# Editing a nanobody against a DUF86 domain-containing protein

The binder covered a mostly helical surface of a DUF86 domain-containing protein from Desulfovibrionaceae, where hydrophobic side chains lay among charged and polar ones. All structures and effects on binding described here were computed, so they are plausible estimates rather than measurements.

Target sequence: MNKTDLGIFKLLDDMRISSERILATLEGQTRESFLDSEASWAAQDIIARRLSIIGEAAASLSRKYPDFCEKHPEIPFRVIIGMRNILVHDYGAIDWMLVWNTIQQDIPPLFAHVCSLMQLLDAD

Starting nanobody sequence: QVQLVESGGGLVQPGGSLRLSCAASGFITRSRLMSWVRQAPGEGFEWVSSIIGNYGTIDGDSAKGRFTTSRDDAKNTLYLQMSNLQPEDTGVYYCATFAVYPEYYPKGSWGQGTQVTVSS

Predicted complex (target, then binder):
């Protein structure tokens, strides 16, 4: 694997690990149970941290490897970076309903696409 | 040790069906993202589909509407049901996952593949 592919692979791996942990943390949760902060504050903290890591990795990919990102529109980089910006800049009012909807809609496809790209990069 | 063994490939006519199997050992498939990947002759690898724990499946463009990925937890076995097969589906089909321990350098674990040939 050349130096460019190794750089991309590492950032994708950051996204893979955090996607996996998000889905594992929410296994068996409902919308109602996740939104109950008194019962689910630990899961909420894990999710916010992991989404921020994914967003930071996506921002780094977009900055350092823009051609790769243009080649792979199956990863919604703008949406992912946008979520991280909200989490980083709006400390007092995280919209946990929006977070829940983003996870259900976007994290499973992201996880699958990131894993597939890493497998294909490693195979070359 | 992680091991993946694909089977069920063969020669089929256009429009036909095949069911591929991937027997896994050394880890629990339910706890990992599992994927089907294929390689056509003289081509690169193409992602076909993934299954994620109890969440469900994510299909690549080639799989949508024709292929169904499933898992039998009791047998620790992944399946790919393929229908309406066409000559462009010809290739070697692999099941794949990542290493069991993420602290190791993450390398894909692949089976040996099973050949699918679609021709008249």
């Amino acid at each position: 694997m050349n130096k460019t592919d190794l750089g991309i692979f590492k950032l994708l791996d950051d996204m893979r690990i955090s996607s996996e942990r998000i889905l594992a943390t929410l296994e068996g949760q409902t919308r109602e149970s996740f939104l109950d902060s008194e019962a689910s504050w630990a899961a909420q903290d894990i999710i916010a941290r992991r989404l921020s890591i994914i967003g930071e990795a996506a921002a780094s990919l977009s900055r350092k490897y823009p051609d790769f990102c243009e080649k792979h529109p199956e990863i919604p980089f703008r949406v992912i970076i946008g979520m991280r910006n909200i989490l980083v800049h709006d400390y007092g009012a995280i919209d946990w309903m929006l977070v829940w909807n983003t996870i259900q809609q976007d994290i499973p496809p992201l996880f699958a696409h990131v894993c597939s790209l890493m497998q294909l990069l490693d195979a070359d | 040790q992680v091991q993946l063994v694909e089977s069920g490939g063969g020669l089929v006519q256009p429009g036909g069906s095949l069911r591929l199997s991937c027997a896994a050992s050394g880890f629990i498939t339910r706890s990992r993202l599992m994927s089907w990947v294929r390689q056509a002759p003289g081509e690169g690898f193409e992602w076909v589909s993934s299954i994620i724990g109890n969440y469900g499946t994510i299909d690549g463009d080639s799989a949508k509407g024709r292929f169904t990925t499933s898992r039998d937890d009791a047998k620790n076995t992944l399946y790919l049901q393929m229908s309406n097969l066409q000559p462009e589906d010809t290739g070697v089909y692999y099941c794949a996952t990542f290493a069991v321990y993420p602290e190791y350098y993450p390398k894909g674990s692949w089976g040996q593949g099973t050949q699918v040939t679609v021709s008249s």

Residues are numbered sequentially along each chain, not by an antibody scheme. At the start, the nanobody's CDR1 and CDR2 loops covered the target's P108, P109, F111 and A112. CDR3 reached from the target's F9 and R16 across to Q119 and D122, while framework aromatics lay along the stretch from A112 to A123. Every edit below was made in the binder.

1. G53R placed an arginine in CDR2, where the glycine had made no lasting contact with the target. The variant outperformed the starting design in silico and became the current lead. R53 formed a salt bridge with the target's E27, and the binder's R32 gained contacts with L23, A24 and E27. A long, positive side chain probably suited this acidic loop residue.

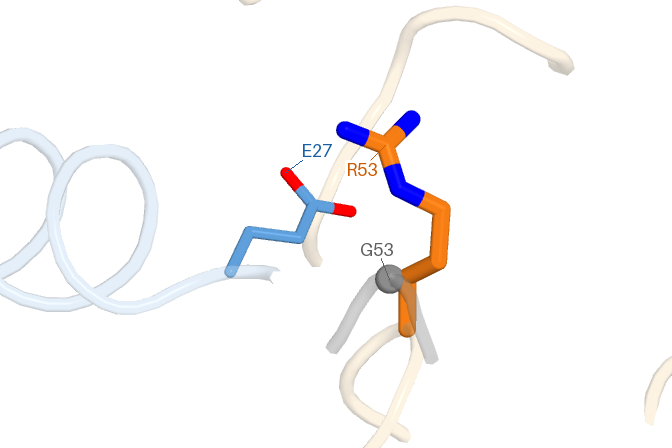
G53R beside the target's E27, with the old side chain gray, the new one orange and target residues blue. The close-ups each come from a single predicted structure, whose polar contacts are dashed; the text follows the consensus of the predictions, so the two can differ.

2. R32L/F98E changed two loops. In CDR1, R32 had touched the target's E20, L23, A24 and F111, with salt bridges to E20 and E27; in CDR3, F98 had rested on R16, C115, M118 and Q119. The pair scored far below the current lead. L32 kept E20, L23 and F111 but could form no salt bridges, while E98 paired with R16 and left M118 and Q119. The new charge pair apparently did not offset the losses, though either edit could have been responsible.

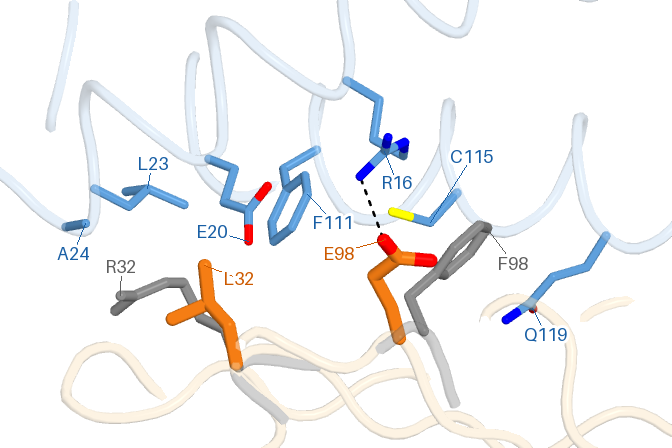
R32L/F98E with the target's R16, E20, L23, A24, F111, C115 and Q119.

3. I52V/R53K shortened two CDR2 side chains: I52, which lay against the target's P108 and F111, and R53, the partner of E27. The calculation disfavored this variant. K53 preserved the salt bridge, but V52 only grazed its neighbors, and the binder's R32 lost its bridge to E20. Looser hydrophobic packing was a plausible cause, although the edits were not separated.

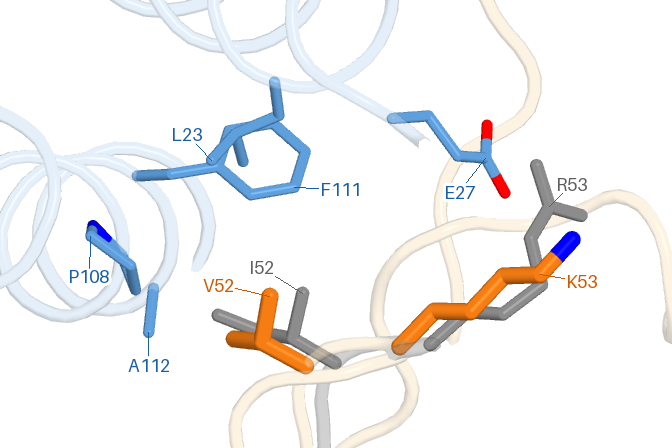
I52V/R53K with the target's L23, E27, P108, F111 and A112.

4. R32L/Y55G replaced the arginine that bridged to the target's E20 and E27 and removed the CDR2 ring resting on P108. The variant was predicted to destabilize the complex greatly. No reliable binding arrangement emerged, so new contacts could not be read. Glycine offered no side chain to cover the proline, but its share of the loss was uncertain.

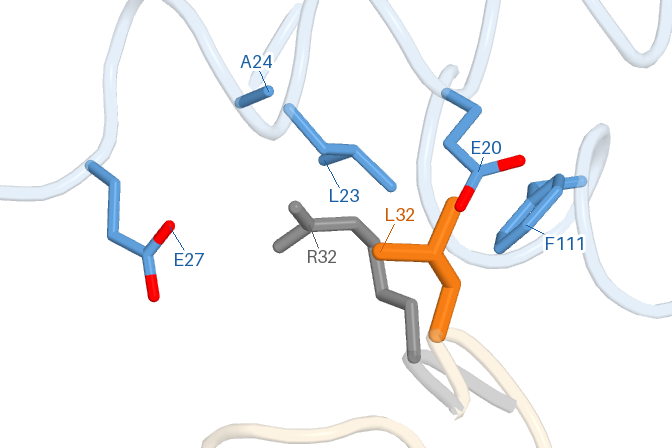
R32L, laid onto the earlier design's pose, with the target's E20, L23, A24, E27 and F111.

5. F98E alone put a carboxylate in place of the ring that touched the target's R16, C115, M118 and Q119. It underperformed badly in silico, and the binder could not be placed with confidence. Burying a charge against cysteine and methionine was probably costly, even with an arginine nearby. This edit would have been enough to explain variant 2.

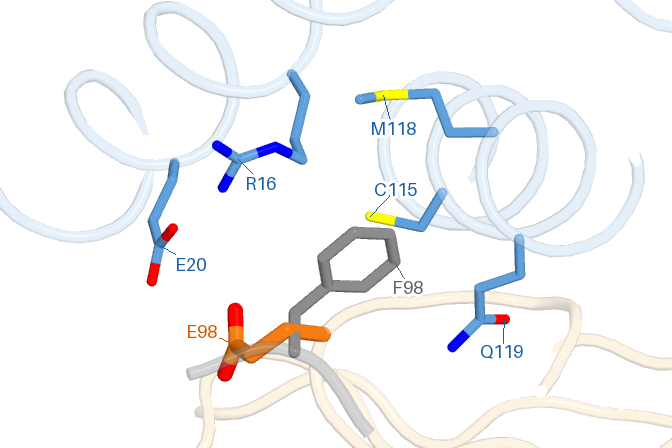
F98E, laid onto the earlier design's pose, with the target's R16, E20, C115, M118 and Q119.

6. F98L exchanged the same ring for a smaller aliphatic side chain. It scored about level with the current lead and was not carried forward. L98 held the target's C115, M118 and Q119 but not R16. Elsewhere, gains such as the binder's W110 meeting L120 came with losses, including the R53 salt bridge to E27. Hydrophobic character seemed to matter more at position 98 than aromaticity.

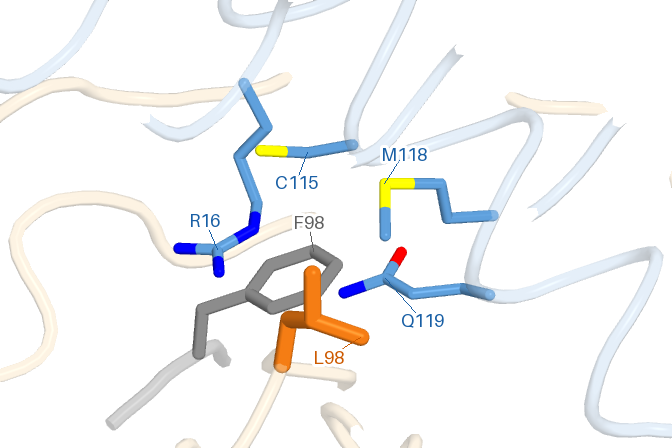
F98L with the target's R16, C115, M118 and Q119.

7. Y55D substituted a short acid for the tyrosine lying on the target's P108. The edit was expected to reduce affinity sharply, and the complex took on no dependable geometry. Aromatic rings pack well against proline, whereas aspartate would offer little nonpolar surface and would prefer to stay in water.

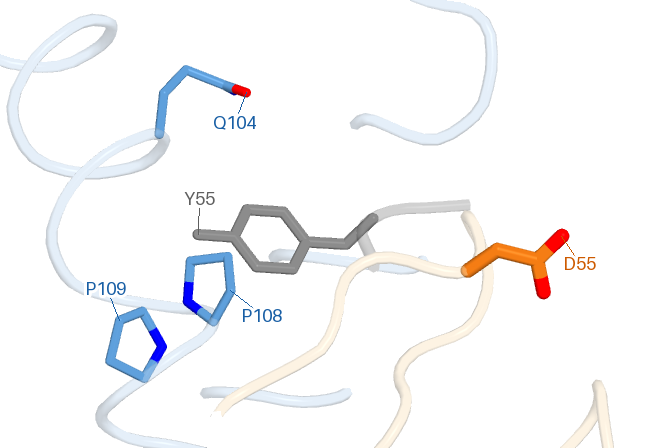
Y55D, laid onto the earlier design's pose, with the target's Q104, P108 and P109.

8. L33I/Y55T introduced two beta-branched residues. L33 in CDR1 had sat against the target's F111, A112 and C115, and Y55 against P108. The calculation strongly disfavored the combination and left its docking uncertain. Loss of the ring was again a candidate cause, so the effect of isoleucine at 33 remained unknown.

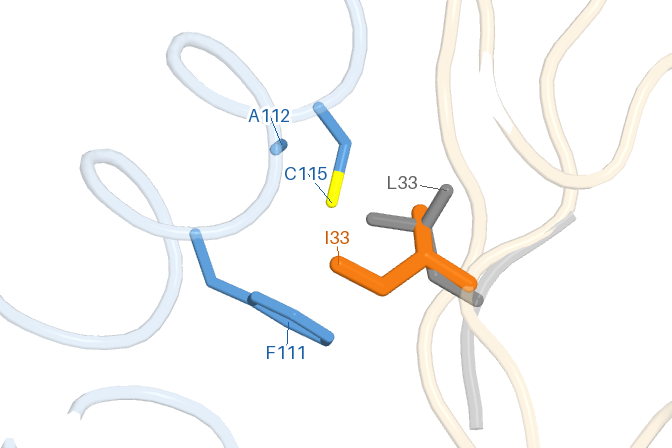
L33I, laid onto the earlier design's pose, with the target's F111, A112 and C115.

9. V100F/E103L added hydrophobic bulk to CDR3, where V100 had only brushed the target's E20 and E103 had no persistent partner. The variant scored far below the current lead, without a trustworthy placement. The old contacts did not explain this; crowding or a change in loop shape may have contributed.

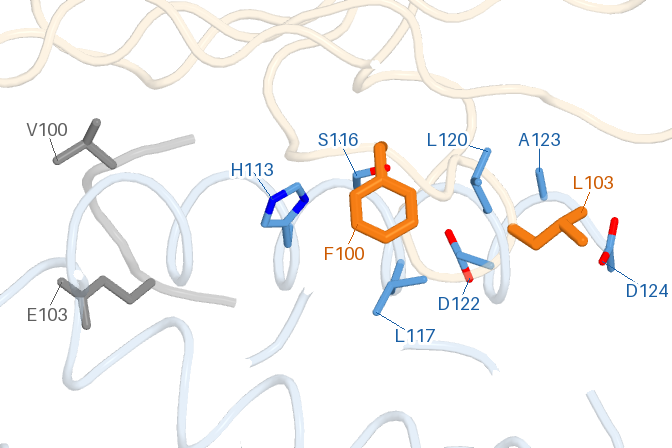
V100F/E103L, laid onto the earlier design's pose, with target residues including H113, S116, L120 and A123.

10. L33D/S35T altered the CDR1 leucine on the target's F111, A112 and C115, along with a serine that lightly touched Q119. A large loss of affinity was predicted. The binder adopted a different orientation, with D33 making a backbone hydrogen bond to Q119 and T35 making no stable contact. The hydrophobic patch probably accommodated the acid poorly, though that edit was not tested alone.

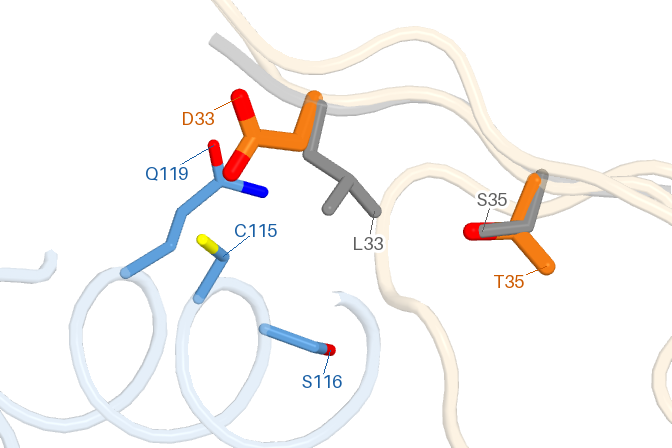
L33D/S35T, with the old binder laid onto the new pose, near the target's C115, S116 and Q119.

11. Y55D/F98Y replaced the ring on the target's P108 and added a hydroxyl to the ring between R16 and M118. This variant fell far short of the current lead in silico and found no convincing binding mode. Because Y55D had done the same alone, the result said little about tyrosine at 98.

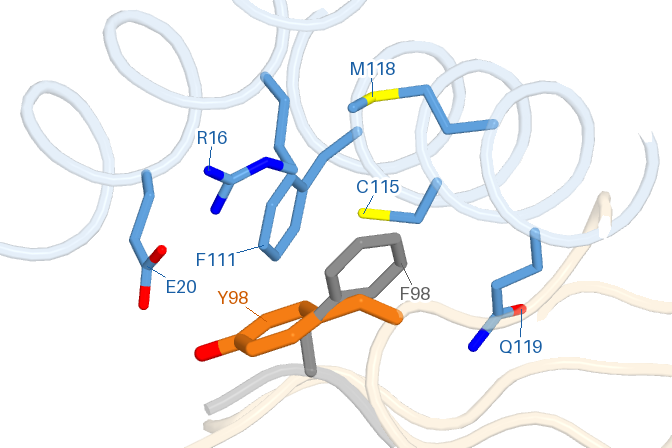
F98Y, laid onto the earlier design's pose, with the target's R16, E20, F111, C115, M118 and Q119.

12. F98S/V100Y removed the CDR3 ring from the target's C115 and M118 and installed one where valine had skimmed E20. The pair was predicted to destabilize the complex severely, and its arrangement was unresolved. Serine may have left the hydrophobic site unfilled, but the bulk at 100 could also have mattered, as in variant 9.

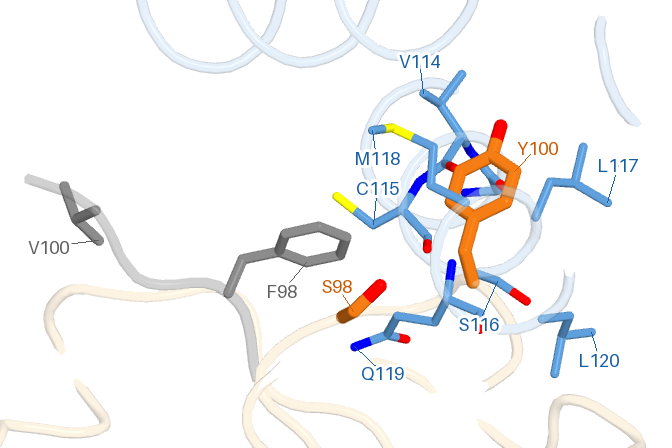
F98S/V100Y, laid onto the earlier design's pose, with target residues including C115, M118, Q119 and L120.

13. Y55I/Y105F changed two tyrosines, one on the target's P108 and one, in CDR3, on F9. The calculation heavily disfavored the variant and gave no credible placement. Since Y105F removed only a hydroxyl, Y55I was the likelier culprit, tentatively suggesting that position 55 needed more than hydrophobicity.

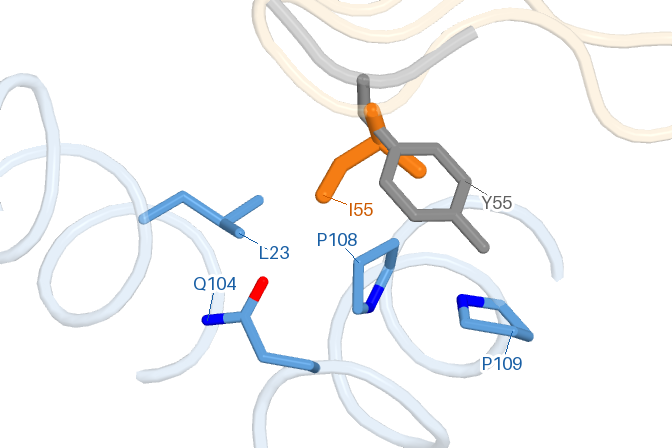
Y55I, laid onto the earlier design's pose, with the target's L23, Q104, P108 and P109.

14. I58L moved the branch point of a CDR2 side chain that touched the target's P109 and A112. It scored below the current lead. The binder shifted, and L58 met P108, F111 and A112 instead. The binder's R32 lost its salt bridge to E20, F45 left A123, and W47 left S116. A local change in shape seemed to have disturbed distant contacts.

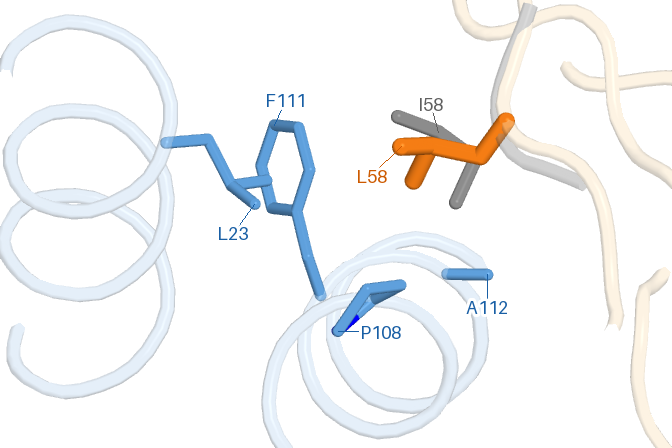
I58L, with the old binder laid onto the new pose, near the target's L23, P108, F111 and A112.

15. R32L/P102G replaced the arginine spanning the target's E20, L23, A24, E27 and F111, together with a CDR3 proline that had no regular contact. The pair was expected to enhance affinity and became the current lead. L32 lay against E20 and L23, and G102 grazed I17. The binder's S35 gained a hydrogen bond to Q119, N54 settled against E27, and Y55 hydrogen-bonded to the backbone of L23. A more flexible CDR3 may have allowed a closer fit, but neither edit could be credited alone. The losses in variants 2 and 4 now looked more attributable to F98E and Y55G.

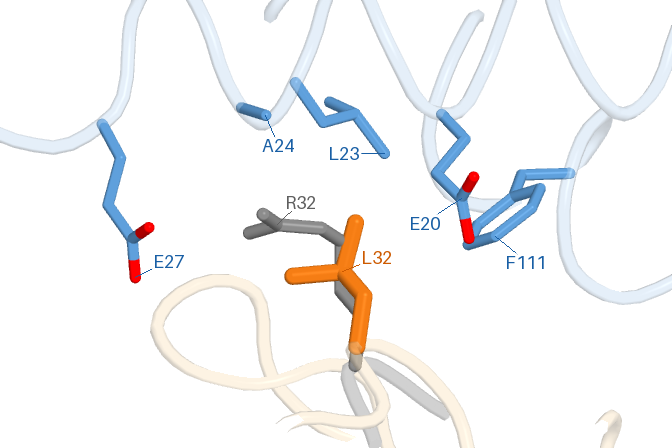
R32L with the target's E20, L23, A24, E27 and F111.

16. I58Y/Y104N enlarged the residue then covering the target's P108, P109 and A112, and shrank a CDR3 tyrosine that rested on I17. The variant outperformed the current lead in silico and took its place. Y58 covered the same residues, while N104 made no sustained contact. The binder also lost the N54 packing and Y55 hydrogen bond just gained, and the P106 contact with R16. A flat ring may have suited the adjacent prolines, but the contacts did not clearly explain the gain or assign it to either edit.

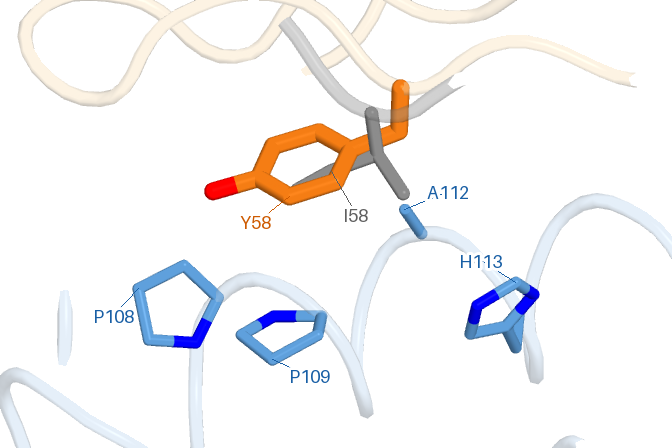
I58Y with the target's P108, P109, A112 and H113.

17. S35Y/S50N enlarged two serines: S35, hydrogen-bonded to the target's Q119, and S50 in CDR2, which just reached A112. The result scored far below the current lead. Y35 still bonded to Q119 and N50 pressed against A112, but surrounding contacts were reshuffled, with the binder's I52 losing F111 and L32 trading A24 for F111. The added bulk may have crowded the middle of the interface.

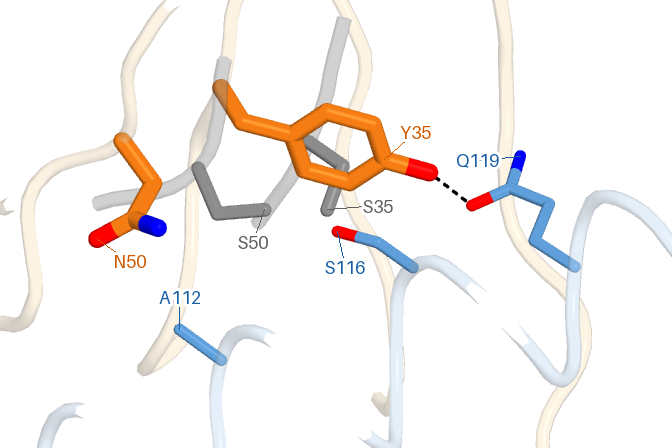
S35Y/S50N with the target's A112, S116 and Q119.

18. G102T/Y105I changed a CDR3 glycine that by then had no consistent contact and a tyrosine only faintly touching the target's D13, R16 and I17. The calculation found little difference, and the current lead was kept. Neither new residue engaged the target steadily, suggesting that this stretch contributed little directly.

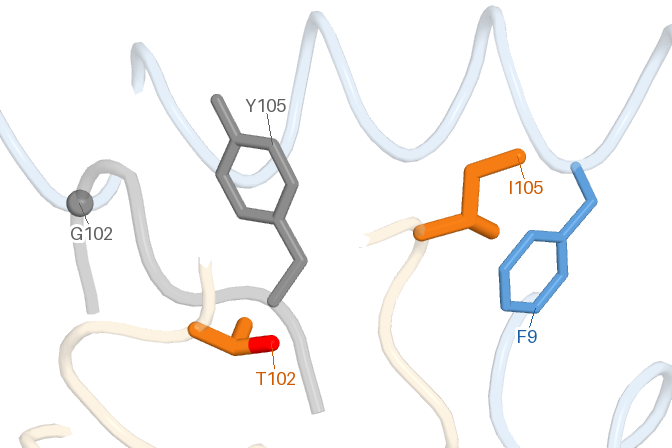
G102T/Y105I, with the old binder laid onto the new pose, near the target's F9.

The best design was variant 16, carrying R32L/G53R/I58Y/P102G/Y104N. It scored far above the starting nanobody, and its interface was predicted with confidence.

Final nanobody sequence: QVQLVESGGGLVQPGGSLRLSCAASGFITRSLLMSWVRQAPGEGFEWVSSIIRNYGTYDGDSAKGRFTTSRDDAKNTLYLQMSNLQPEDTGVYYCATFAVYGENYPKGSWGQGTQVTVSS

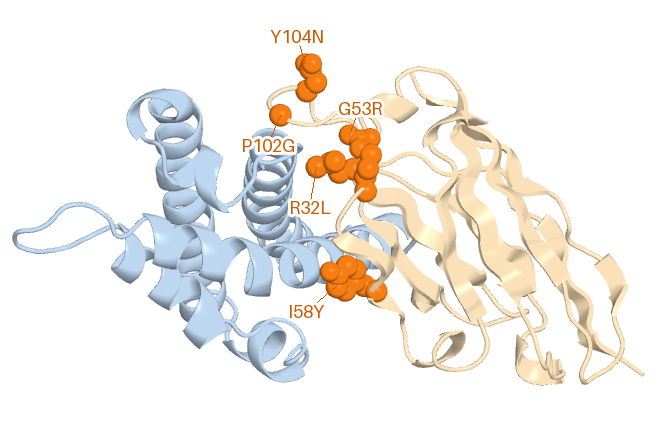
The whole final complex, with the target pale blue, the binder pale orange and the side chains that differ from the start as orange spheres.

For this target, the predictions favored hydrophobic cover over P108, P109, F111, A112 and C115, supplied by the binder's L33, I52, Y55 and Y58. Position 98 needed a nonpolar side chain against the target's C115 and M118, with phenylalanine and leucine performing similarly. Arginine at 53 suited the target's E27, which also accepted a hydrogen bond from the binder's N54. The favored design set L32 against the target's L23 and A24, a small S35 against Q119, and framework residues F45, W47 and W110 along the helix from H113 to A123.

The predictions argued most directly against acids at binder positions 55 and 98 and leucine at 58. Paired edits also cautioned against an acid at 33, other replacements of Y55, shortening I52, and added bulk at 35, 50 or 100. Positions 102, 104 and 105 appeared more forgiving.